The target is a cytochrome c domain-containing protein from Acidiferrobacter sp. SPIII_3: MAPPVAAPGQSANPKLVAAGRKLFMGGKIADHLPACMACHGATGRGLLPWFPRLAGQHQAYVIAQLQAFKDKTRTNDPHAIMRTVAGKLSTAQMTALAAYVHTL
The binder is a nanobody, its residues counted sequentially along the chain, and it starts as: DVQLVESGGGLVQPGGSLRLSCAASGDLSGVLLMGWYRQAPGKQRELVATIIIGGLLNYADSVKGRFTISRDNAKNTVYLQMNSLRPEDTAVYYCNAFIRRSLNYAVDYWGQGTLVTVSS

The predicted pose of the binder on its target:
């Protein structure tokens, strides 16, 4: 019954969510990592069919898909764009991004 | 309303070098990546090198260490420096731009291609 605003994940991990937001909105210039929102939109709604909706997605699923792109076991991305992006992400960065997009 | 014009292809001996250029014109707002693909006779078009917004580079394993993609933003031109060329690099090389046109779609633009022949 409780609304999503009380979800433990967002309130329990504010530092992690903030780290994820920074990466999502601005990328990391030192690594040439683009902002995720450039393709997925500022609200995480995506751009089908190429850039799926991330808003509200389960954290474990997001981490698994980013790892699959990095490992090249998921290869359905246009121009290898997500395989290239995920190749620059650490596990910590994947976890932070997953925590942030879950709050969207 | 985007044009991509490749140049720099030609005939070269194994071990030689070529530099391909792709001059882009038109409405370049929304570019997500630019890159080079190639298609050899009887084969499917394959990714050679891409540069993503922000500068992130990707190369096919077969060309790593030999090819370098770069971009001159002031000239809207993407380059492919090809060194240590091999006969298996023989192909038509196509410039690509992948551009977001709205919240709802993105479009691929392709050049006409430039032929690279590596033959002794």
């Amino acid at each position: 019954m409780a609304p999503p605003v009380a979800a433990p994940g967002q309130s329990a991990n504010p530092k992690l969510v903030a780290a994820g937001r920074k990466l999502f909105m601005g990328g990391k210039i030192a690594d040439h990592l683009p902002a995720c929102m450039a393709c997925h939109g500022a609200t995480g709604r995506g751009l089908l069919p190429w850039f799926p909706r991330l808003a509200g997605q389960h954290q474990a699923y997001v981490i698994a898909q980013l790892q699959a792109f990095k490992d090249k076991t998921r290869t359905n991305d246009p121009h290898a764009i997500m395989r290239t992006v995920a190749g620059k992400l650490s596990t910590a960065q994947m976890t932070a991004l997953a925590a942030y997009v879950h709050t969207l | 309303d985007v044009q991509l014009v490749e140049s720099g292809g030609g005939l070269v001996q194994p071990g030689g070098s070529l530099r391909l250029s792709c001059a882009a014109s038109g409405d370049l707002s929304g570019v997500l990546l630019m890159g080079w693909y190639r298609q050899a006779p009887g084969k499917q078009r394959e990714l050679v090198a891409t540069i993503i917004i922000g500068g992130l580079l990707n190369y096919a394993d077969s060309v790593k260490g030999r090819f370098t993609i770069s971009r001159d933003n002031a000239k809207n031109t993407v380059y492919l420096q090809m060194n240590s060329l091999r006969p298996e690099d023989t192909a038509v090389y196509y410039c690509n731009a992948f551009i977001r046109r709205s919240l709802n779609y993105a479009v691929d633009y392709w050049g006409q291609g430039t032929l690279v022949t590596v033959s002794s």
Every structure and every effect on binding described here is computed from models, and none has been tested in the laboratory.

The first candidate carries one replacement, D108S, in CDR3. In the starting design, the binder's Asp108 hydrogen-bonds to the target's His79. Predicted affinity decreases, so the starting design remains the current lead. The model offers no reliable placement for Ser108. A likely reason is that serine is shorter and uncharged, which makes it a weaker partner for a histidine than aspartate is.

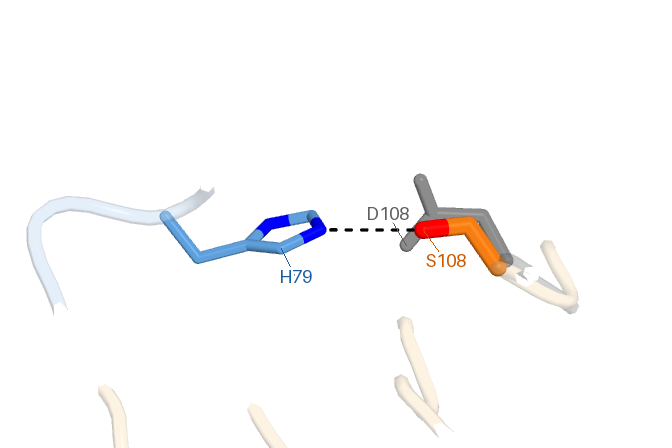
Close-up of D108S beside the target's His79, with the old side chain in gray, the new one in orange and the target's residues in blue. Here and below, any dashes link polar atoms that lie close in one sampled model; the description keeps to bonds found in a majority of the models.

The next candidate pairs L56N in CDR2 with L103M in CDR3. The binder's Leu56 lies against His32, Thr84, Val85 and Lys88 of the target, while Leu103 only grazes Gly46 and Leu47. Predicted affinity decreases, and the current lead stays in place. Neither new side chain is placed with confidence. Asparagine is polar and probably gives up hydrophobic contact that leucine supplies, though the pair leaves the share of L103M unknown.

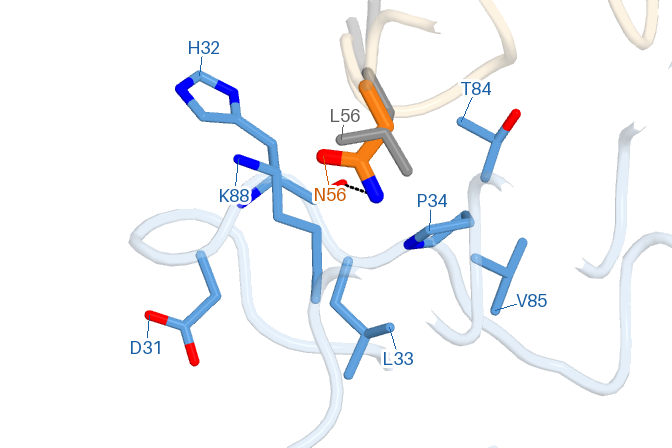
Close-up of L56N, with target residues including His32, Thr84, Val85 and Lys88.

Now two aromatic residues go in together: L33Y in CDR1 and L56F in CDR2. Leu33 of the binder rests on the target's His79, and Leu56 covers the same four residues as before. Predicted affinity decreases sharply, and the lead is unchanged. The model settles on no dependable position for either ring. Both are bulkier than leucine and may not fit the space available, but this candidate can't say which one does more harm.

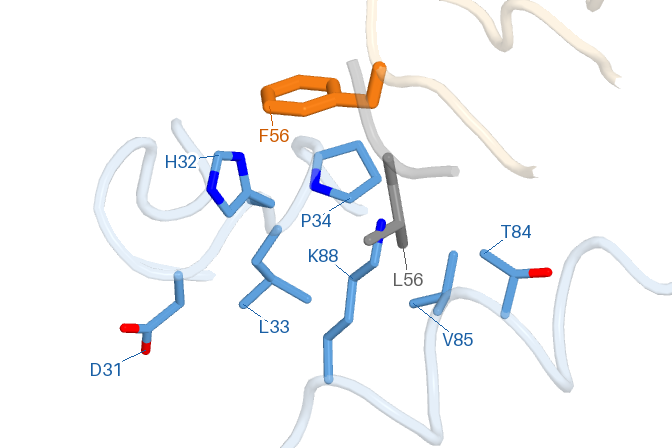
Close-up of L56F, with target residues including His32, Thr84, Val85 and Lys88.

I53M is a single replacement in CDR2, where the binder's Ile53 sits against the target's Pro34. Predicted affinity holds about level, so the replacement is not carried forward. Met53 keeps Pro34 and adds the target's Ala38, which suits a longer hydrophobic side chain. Elsewhere, the binder's Ala106 loses its contact with Trp50, and that loss may offset the gain.

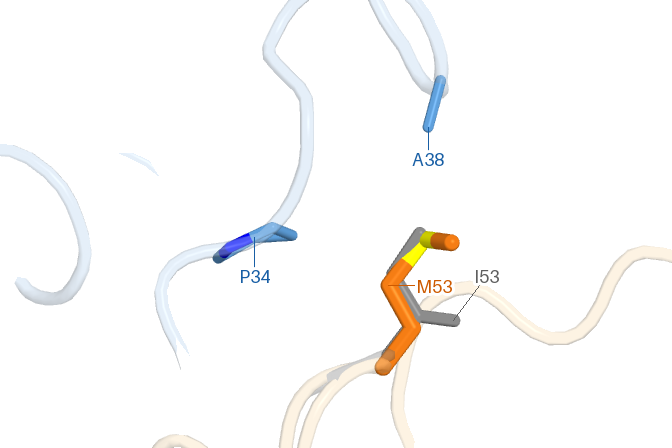
Close-up of I53M, with the target's Pro34 and Ala38.

Another candidate combines L33F in CDR1 with R100N in CDR3. Leu33 touches the target's His79. Arg100 reaches across to hydrogen-bond with the backbone of the target's Ala38 and Cys39, and its side chain also lies along Leu47. Predicted affinity falls by a large margin, and the current lead stands. Neither new residue has a trustworthy pose. Phenylalanine's bulk at position 33 may be part of the problem, but the effect of R100N can't be separated from it.

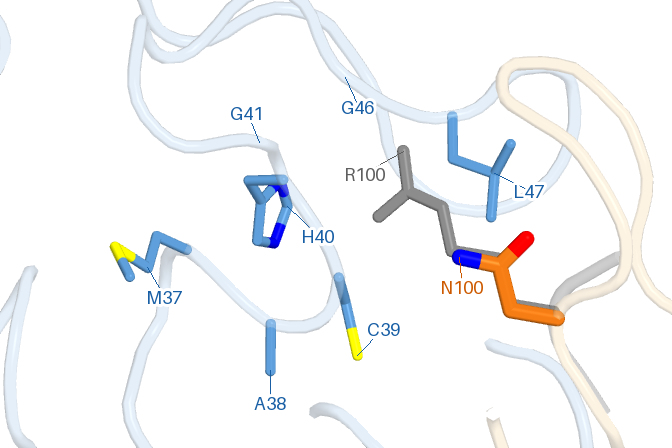
Close-up of R100N, with target residues including Ala38, Cys39 and Leu47.

Position 56 comes up again, this time as L56V, together with L103V. The contacts at stake are the familiar ones: the binder's Leu56 on His32, Thr84, Val85 and Lys88 of the target, and Leu103 lightly against Gly46 and Leu47. Predicted affinity decreases, and the lead does not change. Again the model is unsure where the new side chains go. Valine is still hydrophobic but smaller, so it probably covers less of this surface; what L103V adds is unresolved.

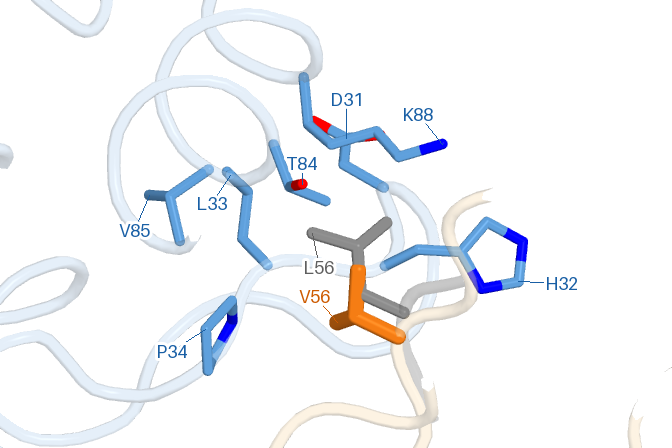
Close-up of L56V, with target residues including His32, Thr84, Val85 and Lys88.

L33Q stands alone, in CDR1. The residue it replaces, Leu33, packs against the target's His79. Predicted affinity is essentially unchanged, and the lead keeps its leucine. Gln33 retains His79 and also meets Ile81. The binder's Asn58 gains a hydrogen bond to Thr84, and Phe98 gains contact with Ile81. Added contacts don't always bring added affinity; here, a polar side chain against a hydrophobic isoleucine may contribute little.

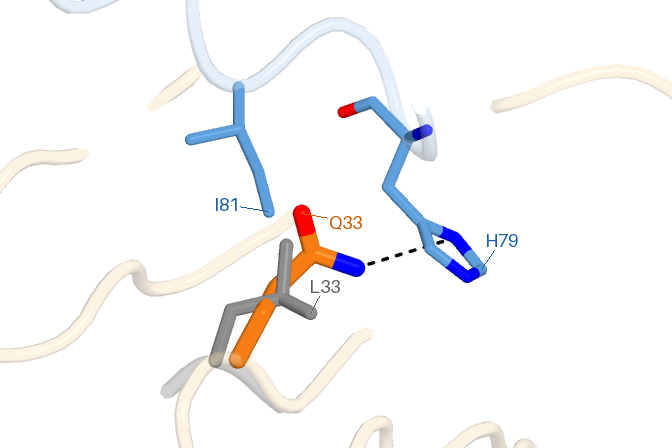
Close-up of L33Q, with the target's His79 and Ile81.

In CDR3, the replacement N96L swaps a polar residue for a hydrophobic one. The binder's Asn96 makes only slight contact with the target's His79. Predicted affinity again stays about where it was, and the current lead is retained. Leu96 does press more fully on His79. Meanwhile, the binder's Leu56 loses Val85 and Arg100 loses its hydrogen bond to the backbone of Cys39, so gains and losses may cancel.

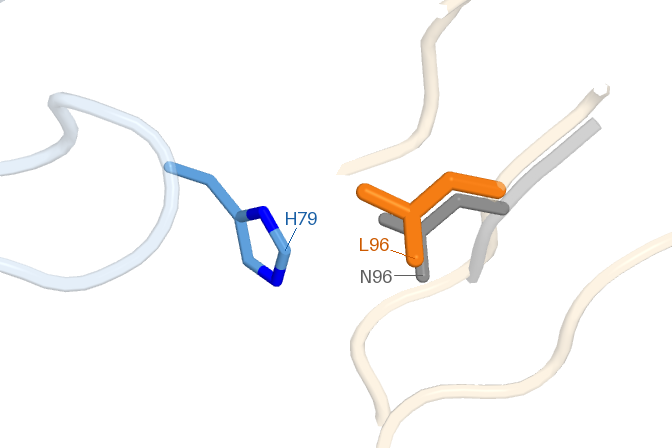
Close-up of N96L, with the target's His79.

The same position is replaced by an aromatic residue in N96Y, joined by L103I, also in CDR3. As before, Asn96 is only lightly in touch with the target's His79, and Leu103 with Gly46 and Leu47. Predicted affinity decreases, leaving the lead as it was. No firm pose emerges for either residue. Tyrosine is much larger than asparagine and may crowd this spot, though L103I could also contribute.

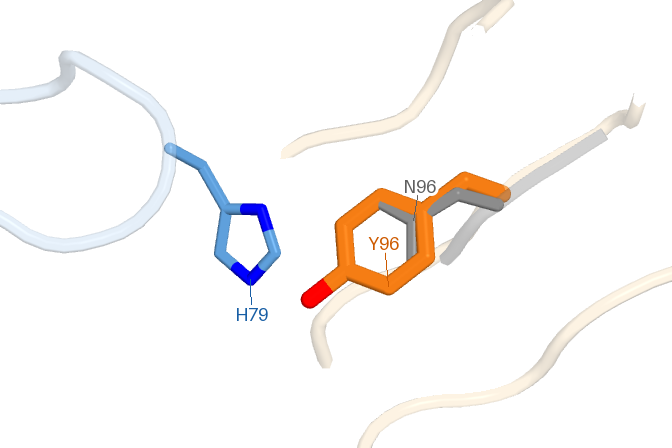
Close-up of N96Y, with the target's His79.

I52L, in CDR2, is a subtle replacement: the two side chains have the same atoms, branched differently. The binder's Ile52 packs against the target's Ile81 and Thr84. Predicted affinity increases, and this candidate becomes the current lead. Leu52 keeps Ile81 but exchanges Thr84 for Pro34, and the binder's Phe98 gains Ile81. There are losses too, between Leu56 and Val85 and between Ala106 and Trp50. One plausible reading is that leucine's shape lets it serve two hydrophobic neighbors at once.

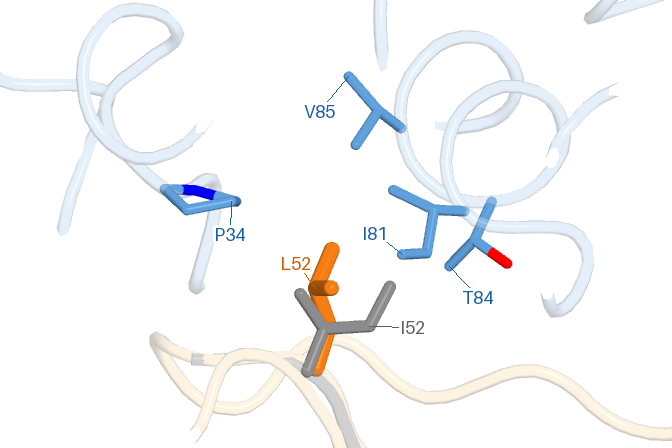
Close-up of I52L, with the target's Pro34, Ile81, Thr84 and Val85.

From this new lead, a candidate takes L52S in CDR2 and N104F in CDR3. Leu52 now touches the target's Pro34 and Ile81, while the binder's Asn104 skims Leu47 and Trp50. Predicted affinity drops steeply, so the lead with Leu52 remains. Neither replacement is confidently modeled. Serine is small and polar, and likely forfeits the hydrophobic contact at position 52, but the large ring at 104 may share the blame.

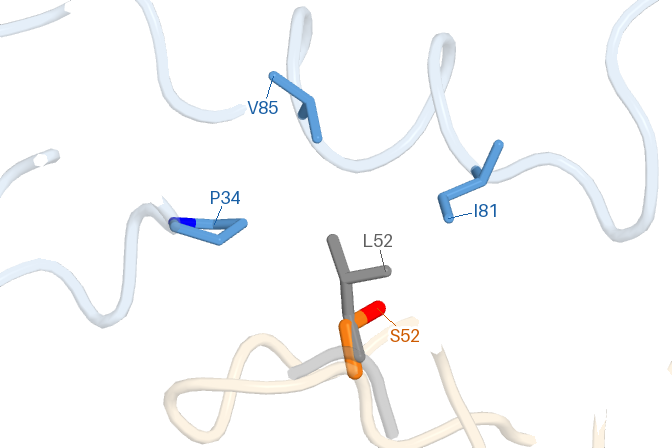
Close-up of L52S, with the target's Pro34, Ile81 and Val85.

Three replacements arrive together: L33I in CDR1, I53M in CDR2 and N104A in CDR3. In the current lead, the binder's Leu33 touches His79 and Ile81 of the target, Ile53 touches Pro34, and Asn104 lies loosely near Leu47 and Trp50. Predicted affinity increases, and all three are carried into a new lead. Ile33 keeps both of its contacts, Met53 adds Ala38 to Pro34, and Ala104 stays marginal. Around them, the binder's Asn96 gains a hydrogen bond to His79 and Ala106 regains Trp50, while Phe98 gives up Phe51. The added hydrogen bond may help, but the credit can't be divided among the three.

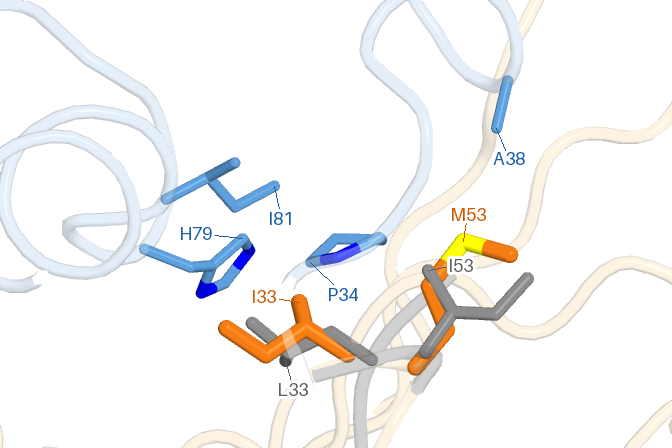
Close-up of L33I and I53M, with the target's Pro34, Ala38, His79 and Ile81.

F98W exchanges one aromatic residue for a larger one in CDR3. The binder's Phe98 is surrounded by Trp50, Pro78, His79 and Ile81 of the target. Predicted affinity decreases greatly, and the lead holds on to its phenylalanine. The model can't place Trp98 with confidence. Since both residues are aromatic and hydrophobic, the extra size of tryptophan is the likelier difficulty.

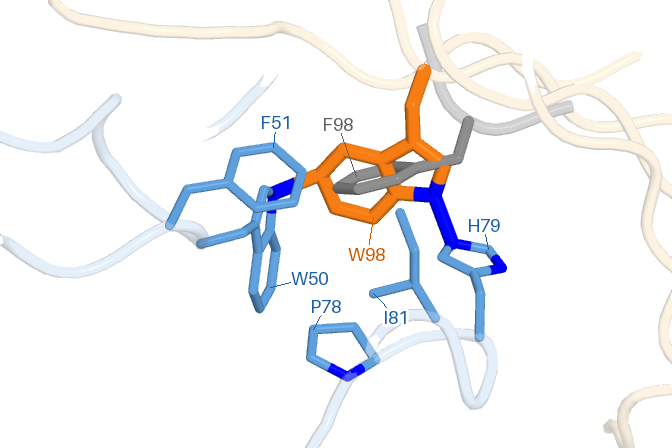
Close-up of F98W, with the target's Trp50, Phe51, Pro78, His79 and Ile81.

L52Q returns to CDR2 as a lone replacement. The binder's Leu52 packs on the target's Pro34 and Ile81. Predicted affinity decreases by a wide margin, and the lead is unaltered. Gln52 has no dependable pose. With nothing else changed, the loss belongs to this position, and a polar side chain facing proline and isoleucine is the probable cause.

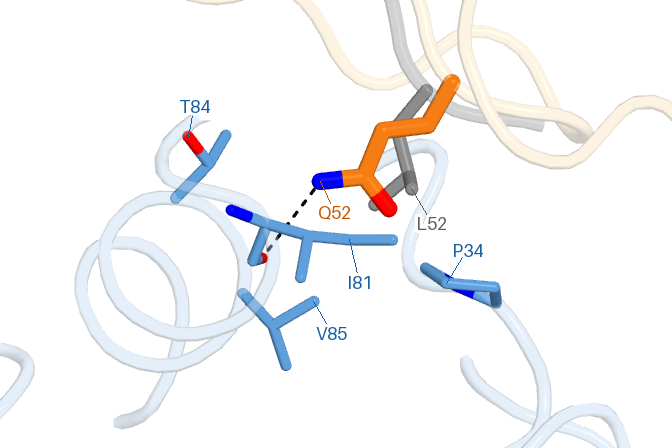
Close-up of L52Q, with the target's Pro34, Ile81, Thr84 and Val85.

The next candidate combines L56F in CDR2 with N96Y and F98L in CDR3. In the current lead, the binder's Leu56 contacts His32, Leu33, Thr84 and Lys88 of the target; Asn96 hydrogen-bonds to His79; and Phe98 packs on Trp50, Pro78, His79 and Ile81. Predicted affinity decreases strongly, and none of the three is kept. All of them lack a credible placement. Tyrosine and phenylalanine add bulk where the lead has smaller side chains, which may disturb the fit, but the three effects can't be told apart.

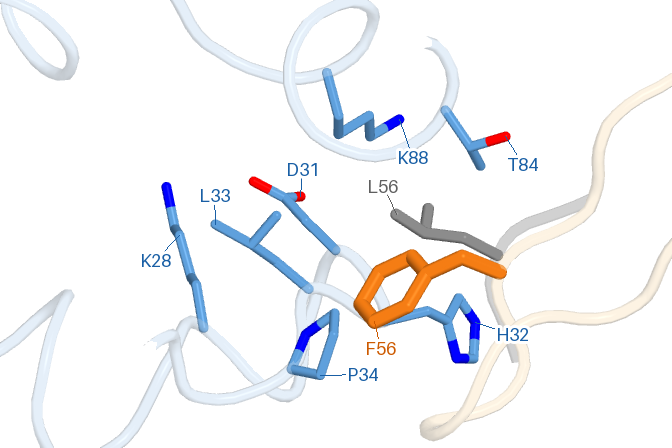
Close-up of L56F, laid onto the earlier design's pose, with target residues including His32, Leu33, Thr84 and Lys88.

R100L and L103E are both in CDR3. The binder's Arg100 hydrogen-bonds to the backbone of the target's Ala38 and Cys39 and packs on Leu47, while Leu103 makes light contact with Leu47. Predicted affinity increases substantially, and the pair enters the lead. Yet Leu100 only brushes Ala38 and Leu47, and Glu103 is just as light on Leu47. Phe98 does regain Phe51, but the listed contacts don't explain so large a gain, nor do they show which replacement matters more.

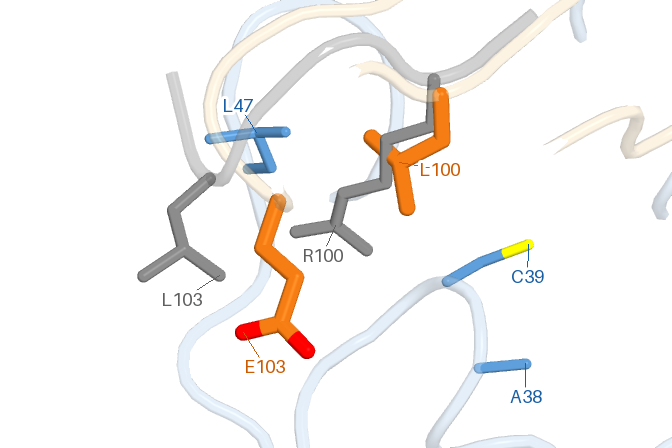
Close-up of R100L and L103E, with the target's Ala38, Cys39 and Leu47.

That last lead is the best design overall, with a predicted affinity far above the starting point. It differs by L33I, I52L, I53M, R100L, L103E and N104A: DVQLVESGGGLVQPGGSLRLSCAASGDLSGVLIMGWYRQAPGKQRELVATILMGGLLNYADSVKGRFTISRDNAKNTVYLQMNSLRPEDTAVYYCNAFILRSEAYAVDYWGQGTLVTVSS

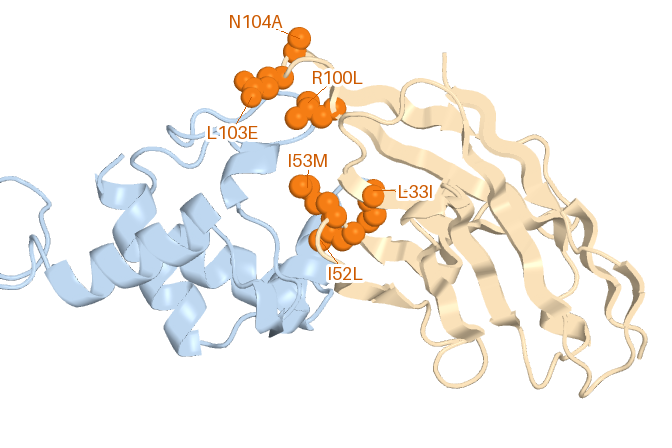
The whole final complex, with the target in pale blue, the binder in pale orange and the side chains that differ from the start as orange spheres.

So what does this target want from a binder? The predictions favor a hydrophobic CDR2. Position 52 wants leucine against Pro34 and Ile81; glutamine there is costly by itself. Position 56 appears to want leucine too, since asparagine, valine and phenylalanine all accompany losses, though always alongside other replacements. Methionine at 53 reaches Pro34 and Ala38, but alone it is neutral.

Around the target's His79, the predictions favor Asp108 for its hydrogen bond and Phe98 for its aromatic packing, with tryptophan at 98 too large a step. Asparagine at 96 can add another hydrogen bond; leucine is tolerated there, while tyrosine appears only in candidates that lose. At position 33, isoleucine belongs to a successful combination and glutamine is neutral, but it seems wise to avoid tyrosine and phenylalanine, which were never tried alone.

Leu100 and Glu103 are worth keeping as a pair, with their separate roles still open. The final model also shows contacts that no candidate probes: the binder's Leu32 on Cys39 and Phe51, Tyr37 on His79, Tyr105 and Ala106 on Trp50, and a salt bridge from Asp61 to Lys72. Those are sensible to preserve until they are tested.